Side-chain swaps in a minibinder against a phage tail collar domain-containing protein

The target was a bacterial phage tail collar domain-containing protein.

Target sequence: MEPLLGQIVLFSGNFAPRGWAFCNGQLLDIASNEALFAILGTTYGGDGHTSFRLPDLRGRVPMHAGDGPGLTPRRLGEQTGSERRNGSTVEQLELQGSVAGQNMAPQPNRFGTSDDNMQPTLCMNYVIALKGTFPSRN

Starting binder sequence: DDGEEIEMSDEELKKFAEFLRKKLSKKLGIEVKFILAEKDGNNLYPTFEDSEENAYQLKIDLKNEDKAKIYKYEDGEYVFRDILYLDEQ

Co-folded model of the target and the binder:
């Protein structure tokens, strides 16, 4: 089955199949990729006159765009979130080190450790179809 | 996390891609067109195609732009073919 032009899929290989590219934010020439430009526009970057960009999913998890009930509105192409928590955990570390009185061993020094804001994940590759059936609209 | 990553604006990248296209066309003796470019740290990987849809990818170290490695897509992978010297006439 031929892919839809601009279709993005998970791919477990460490290479982009013929006709696909990794979603690595590459700059594309519009004249060489007119049909794909008609689908993506400058949603993910580019000047819209001679060039445009693919999505860049390196280090990112995709999320459905739209206005979910009770949720922050999300727009196509929007990048959000942070790899780190903004906040001090120094008080928590000092509390752990001061519990139990005078002979308590010092808690390990956590200076230099990042405060990671990530759930357990498995890295895979996303690929986007550069060739394929032009998707219908409306 | 390298401290000296070289930045390229879209305009700089397009201008460099056209320069590379001309050099590559001359080196190969055929016309190629620019398709896309990926920047990964200080390495640039522009991809070009000839009229028969043969794909060529260059690898350029942006910290030392005197040469580019030329790869040709064959049998599912890019295979090293030659070096393109960017400061030659």
């Amino acid at each position: 089955m031929e892919p839809l032009l601009g279709q993005i899929v998970l791919f477990s290989g460490n290479f982009a199949p013929r006709g696909w590219a990794f979603c690595n934010g590459q700059l594309l020439d519009i004249a060489s990729n007119e049909a794909l430009f008609a689908i993506l526009g400058t949603t993910y970057g580019g000047d819209g006159h001679t060039s445009f960009r693919l999505p860049d999913l390196r280090g990112r998890v995709p999320m459905h765009a739209g206005d979910g009930p009770g949720l922050t509105p999300r727009r196509l192409g929007e990048q959000t979130g942070s790899e780190r928590r903004n906040g001090s955990t120094v008080e928590q570390l000092e509390l752990q080190g001061s519990v139990a009185g005078q002979n308590m061993a010092p808690q390990p020094n956590r200076f230099g450790t990042s405060d990671d804001n990530m759930q357990p994940t498995l890295c895979m590759n996303y690929v986007i179809a550069l060739k394929g059936t032009f998707p219908s609209r409306n | 996390d390298d401290g000296e990553e070289i930045e390229m604006s879209d305009e700089e990248l397009k201008k460099f891609a056209e320069f590379l296209r001309k050099k590559l066309s001359k080196k190969l003796g055929i016309e190629v067109k620019f398709i896309l470019a990926e920047k990964d740290g200080n390495n640039l990987y522009p991809t070009f195609e000839d009229s028969e849809e043969n794909a060529y990818q260059l690898k350029i170290d942006l910290k030392n732009e005197d040469k580019a490695k030329i790869y040709k897509y064959e049998d599912g992978e890019y295979v090293f073919r030659d070096i393109l010297y960017l400061d030659e006439q």

All structures and effects on binding were computed from a model's assessment of the interface, and none was measured.

(1) The first mutant carried D10→E in the binder's first helix, where the aspartate lay against target L27 and formed a salt bridge with target R53. According to the prediction, the swap made the binder worse at holding the target. Glutamate kept both interactions and also rested against R53, so the contacts did not explain the decline. The shorter acid may simply have fitted the available distance better.

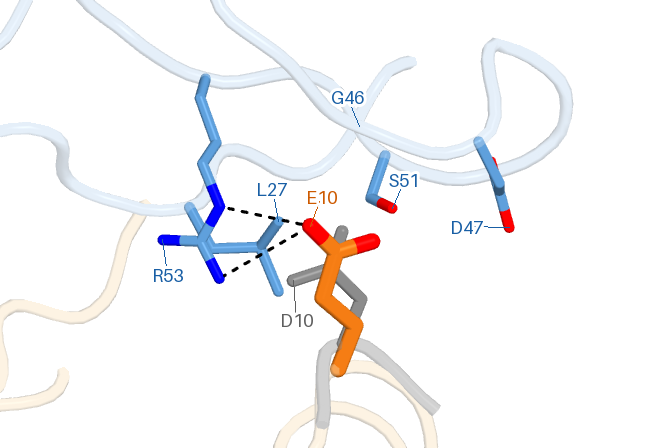
Binder swap D10→E, with the old side chain in gray, the new one in orange and target residues L27, G46, D47, S51 and R53 in blue. In every panel, a dashed line is a polar contact in that particular model; only those that persist from model to model count as bonds in the text.

(2) The next swap, F34→K, replaced a residue in the binder's first strand that leaned on target D29 and shared a backbone hydrogen bond with target S32. It severely hurt predicted binding. The mutant could not be placed reliably on the target, leaving its contacts unknown. Although lysine might seem a natural partner for D29, the broad phenyl ring probably supplied a fit that a flexible, charged chain could not.

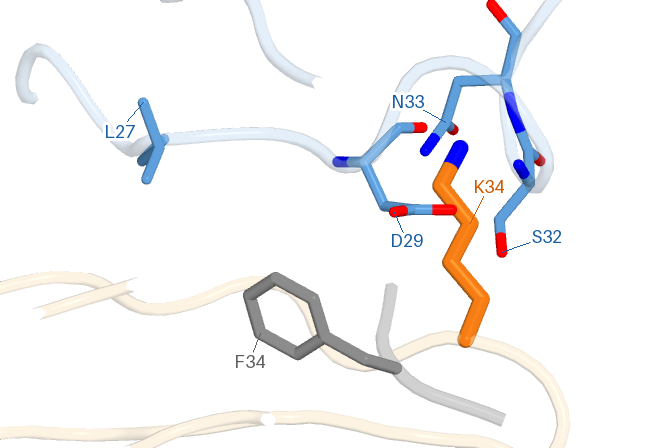
Binder swap F34→K, laid onto the parent's pose beside target L27, D29, S32 and N33.

(3) Here I35→R was examined. The isoleucine's main chain paired with that of target D29, and a further backbone hydrogen bond linked it to target N33. Modelled binding was greatly diminished. Arginine retained these bonds and added others to N33 and the backbone of target S32, so the contacts offered no explanation. Possibly the loss of a β-branched residue, a type that favors extended conformations, unsettled the strand.

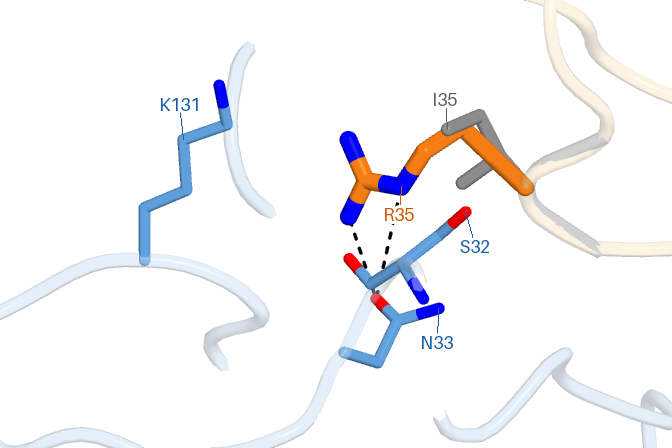
Binder swap I35→R with target S32, N33 and K131.

(4) The swap E49→P altered the binder's second strand, where the glutamate only grazed target K131. The prediction made this mutant far worse at holding the target. No dependable bound arrangement emerged. Proline lacks an amide hydrogen and restricts the backbone, so damage to the sheet seemed a likelier cause than the loss of so marginal a contact.

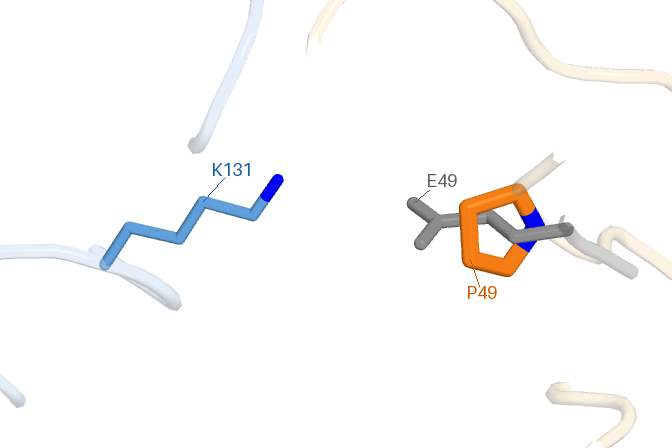
Binder swap E49→P, superimposed on the parent's pose near target K131.

(5) With A37→I, the change fell on a first-strand residue whose backbone was hydrogen-bonded to that of target L27. It helped predicted binding, and the mutant became the parent sequence. Isoleucine preserved the bond and laid its side chain against L27, while binder E53 lost its salt bridge to target K131. The β-branched side chain may have steadied the strand where it paired with the target, although the contribution of the added hydrophobic contact was uncertain.

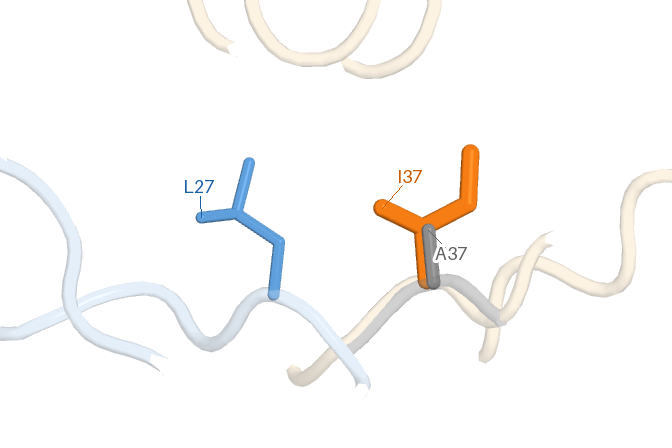
Binder swap A37→I beside target L27.

(6) On this new parent, E38→F was examined. The glutamate had hydrogen-bonded to target N24 and sat against both N24 and target Q26. Computed binding was sharply diminished. Phenylalanine touched only Q26. Both target side chains end in polar amides, and a large ring unable to form ordinary hydrogen bonds was probably a poor partner for them.

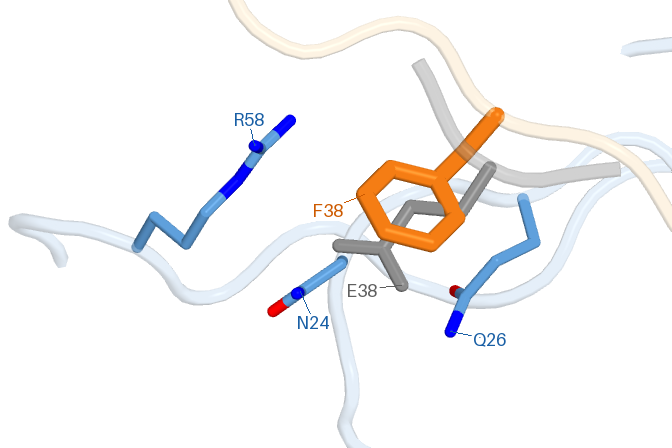
Binder swap E38→F with target N24, Q26 and R58.

(7) The swap E18→Q removed a charge from the binder's first helix, at a position with no persistent target contact. According to the prediction, it left the binder about as good at holding the target, and the parent sequence was retained. Glutamine likewise made no lasting contact, suggesting that this charge mattered little to the interface.

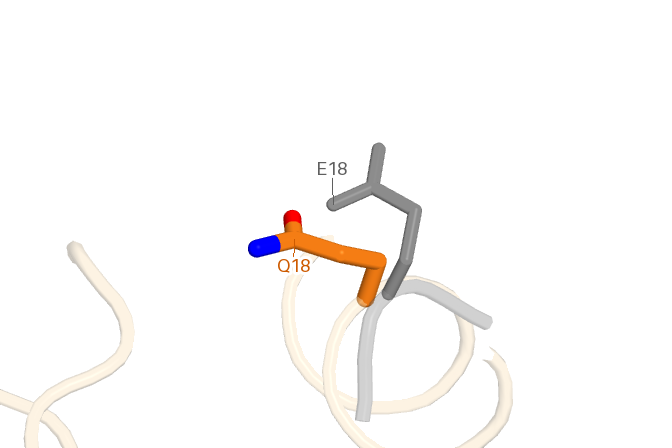
Binder swap E18→Q, with no target residue near enough to be drawn.

(8) Next came D40→E, which lengthened a first-strand side chain that just brushed target R58. It did not appreciably change predicted binding and was not carried forward. Glutamate also touched R58 only lightly. Despite the opposite charges, the extra reach apparently did not suffice to establish a salt bridge.

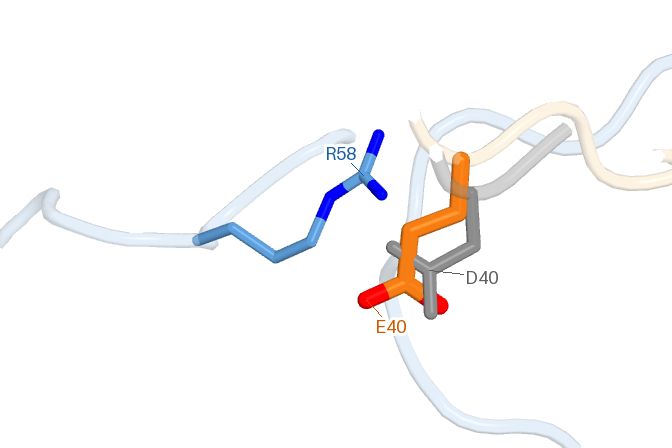
Binder swap D40→E near target R58.

(9) Here E38→H was examined, again replacing the glutamate that hydrogen-bonded to target N24 and lay against N24 and Q26. Predicted binding was diminished. Histidine stayed in contact with both residues but lost the hydrogen bond. Its smaller, polar ring may have suited this site better than phenylalanine, while the decline with either ring pointed to a role for the bond to N24.

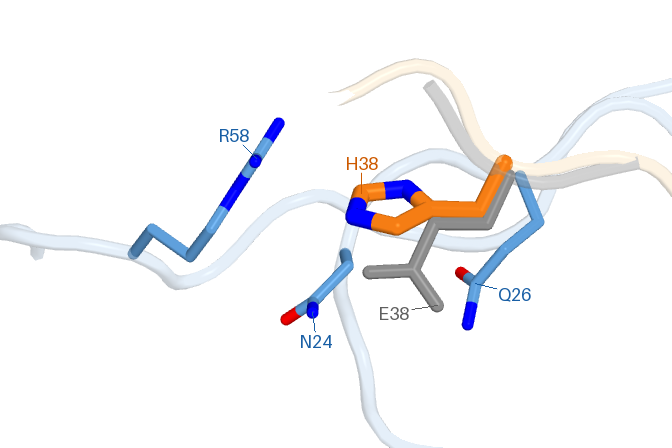
Binder swap E38→H with target N24, Q26 and R58.

(10) The swap L13→W enlarged a residue of the first helix that rested on target L27. By the model's estimate, the binder became much worse at holding the target. Tryptophan still touched L27, but neighboring binder K14 exchanged its salt bridge to target D47 and hydrogen bond to target T50 for a salt bridge to target D29. Binder E53 also regained its bridge to target K131. These shifts suggested that the bulky indole disturbed the seating of the helix, at a cost the new ion pairs did not repay.

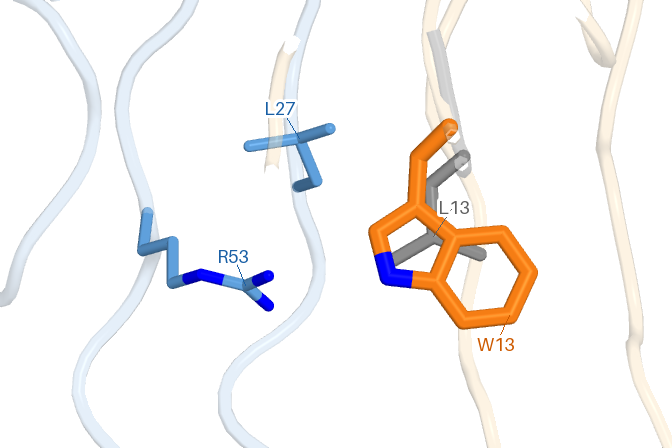
Binder swap L13→W beside target L27 and R53.

(11) The next swap, D40→Q, neutralized the aspartate that made glancing contact with target R58. It left computed binding essentially unchanged, and the parent sequence stood. Glutamine skimmed target N24 and R58, and binder E38 gained a hydrogen bond to target Q26. With aspartate, glutamate and glutamine faring alike, position 40 appeared to be peripheral.

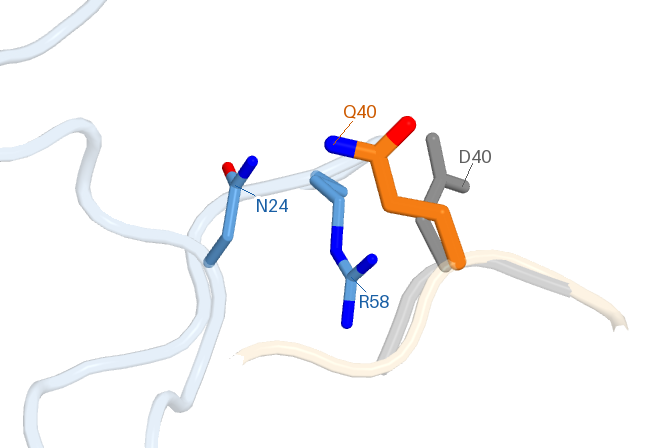
Binder swap D40→Q near target N24 and R58.

(12) In this mutant I37→V was examined, shortening the residue that met target L27 through both a backbone hydrogen bond and its side chain. Modelled binding was largely unaffected, and isoleucine was kept. Valine maintained the bond but lost the side-chain contact. The earlier gain over alanine therefore probably owed more to β-branching, which valine and isoleucine share, than to that contact.

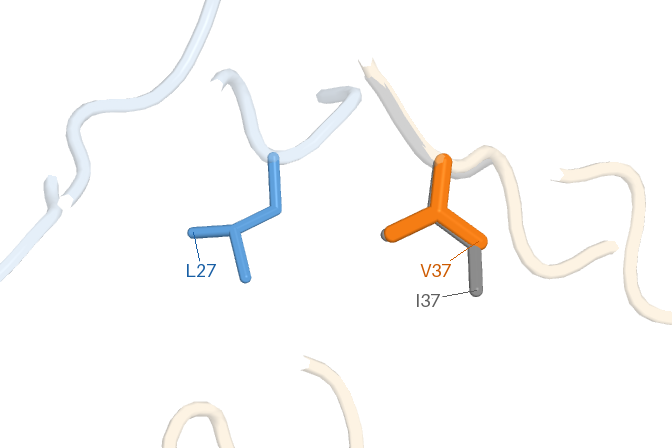
Binder swap I37→V beside target L27.

(13) The swap D10→M replaced the helix aspartate that touched target L27 and formed an ion pair with target R53. According to the prediction, it made the binder far worse at holding the target. Methionine lay against target L27, G46 and D47, but the salt bridge was gone. Elsewhere, binder I37 lost its side-chain contact with L27, and binder E53 gained a backbone hydrogen bond to target R18. Taken with the milder decline for glutamate, this suggested that both negative charge and short length mattered at position 10.

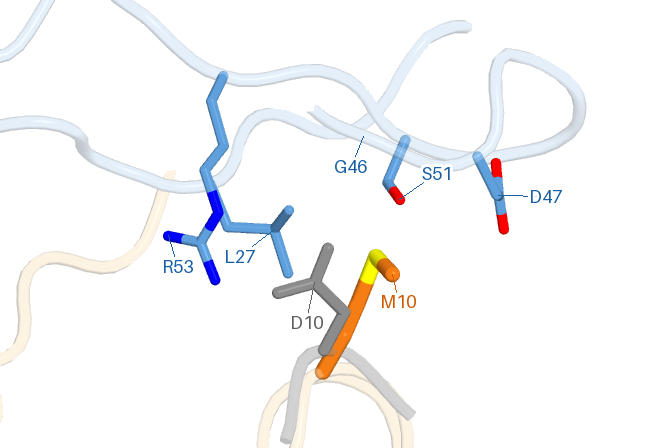
Binder swap D10→M with target L27, G46, D47, S51 and R53.

(14) Next, I35→R recurred, now in the parent containing I37, where I35 still shared backbone hydrogen bonds with target D29 and N33. It badly hurt predicted binding. Arginine kept those bonds and settled against target S32, while binder E49 lost a salt bridge that it made to target K131 in this parent. A large penalty in both backgrounds, despite differing new contacts, supported the inference that isoleucine helped to maintain the strand's shape.

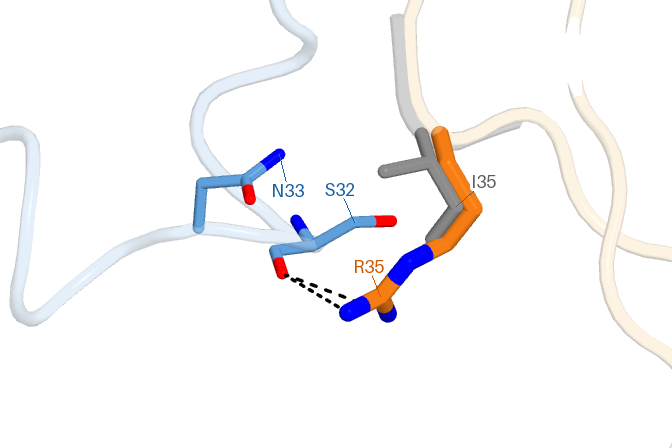
Binder swap I35→R with target S32 and N33.

(15) Here F34→H was examined, changing the residue that lay on target D29 and had a backbone hydrogen bond to target S32. Computed binding was greatly diminished. As with lysine, the model found no trustworthy placement for the binder. An aromatic ring alone was apparently insufficient, and the size or hydrophobicity of phenylalanine may have been needed, either at the interface or within the binder's own fold.

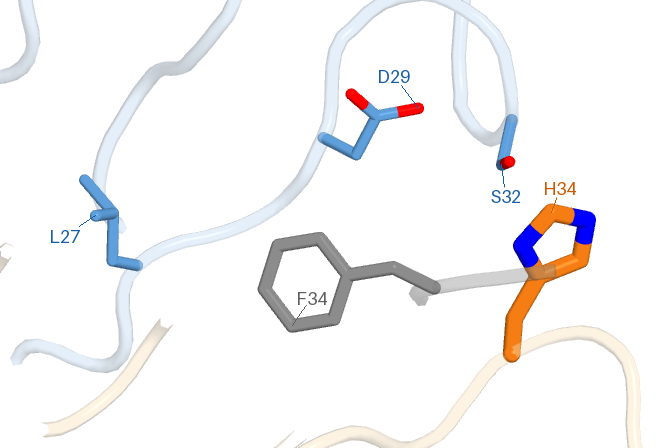
Binder swap F34→H, overlaid on the parent's pose beside target L27, D29 and S32.

(16) The swap L36→Q introduced an amide into the first strand, where leucine nestled against target Q26 and L28. In the prediction, the binder became worse at holding the target. Glutamine reached the same residues, although the salt bridge between binder E49 and target K131 disappeared. A polar group was probably less suited than leucine to lying against the nonpolar L28.

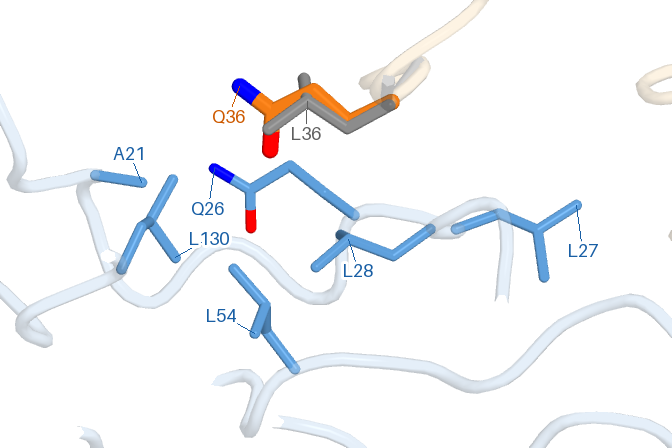
Binder swap L36→Q among target A21, Q26, L27, L28, L54 and L130.

(17) With K14→Y, the change fell on a helix lysine that formed a salt bridge with target D47 and a hydrogen bond with target T50. It helped predicted binding, and the mutant became the parent sequence. Tyrosine hydrogen-bonded to target D29 and lay across D29, T50 and target S51, while binder L13 lost contact with target L27. A rigid ring tipped with a hydroxyl probably matched this polar surface well enough to outweigh the interactions surrendered.

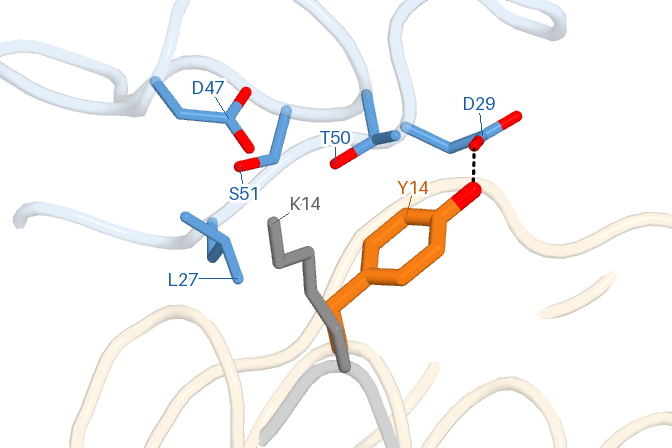
Binder swap K14→Y with target L27, D29, D47, T50 and S51.

The best design overall was thus K14→Y/A37→I. Its interface was modelled with confidence, and its predicted binding was far better than that of the starting design.

Final binder sequence: DDGEEIEMSDEELYKFAEFLRKKLSKKLGIEVKFILIEKDGNNLYPTFEDSEENAYQLKIDLKNEDKAKIYKYEDGEYVFRDILYLDEQ

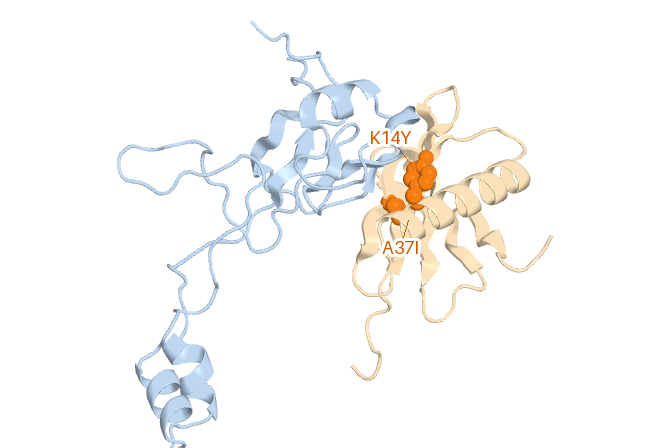
The whole final complex, with the target in pale blue, the binder in pale orange and the side chains of K14→Y/A37→I as orange spheres.

For this target, the predictions favored a binder strand, residues 34 to 38, paired through its backbone with target L27 and D29. Along it they preferred phenylalanine at 34 against D29, isoleucine at 35, leucine at 36 against target Q26 and L28, a β-branched isoleucine or valine at 37, and glutamate at 38 to hydrogen-bond with target N24. In the helix, they favored the short acid D10 opposite target R53 and tyrosine at 14 over target D29, T50 and S51. Binder E49 and E53 bridged to target K131, and binder E53 and Y73 met target R18, although the value of these contacts was not isolated.

Binder positions 18 and 40 tolerated the conservative polar swaps tried. The predictions disfavored polar or charged replacements at 34 to 36, rings at 38, a longer or uncharged residue at 10, tryptophan at 13 and proline at 49. Added contacts were by themselves a poor guide, and the favored side chains appeared to be those that supported the paired strand and matched the adjacent target surface in size and polarity.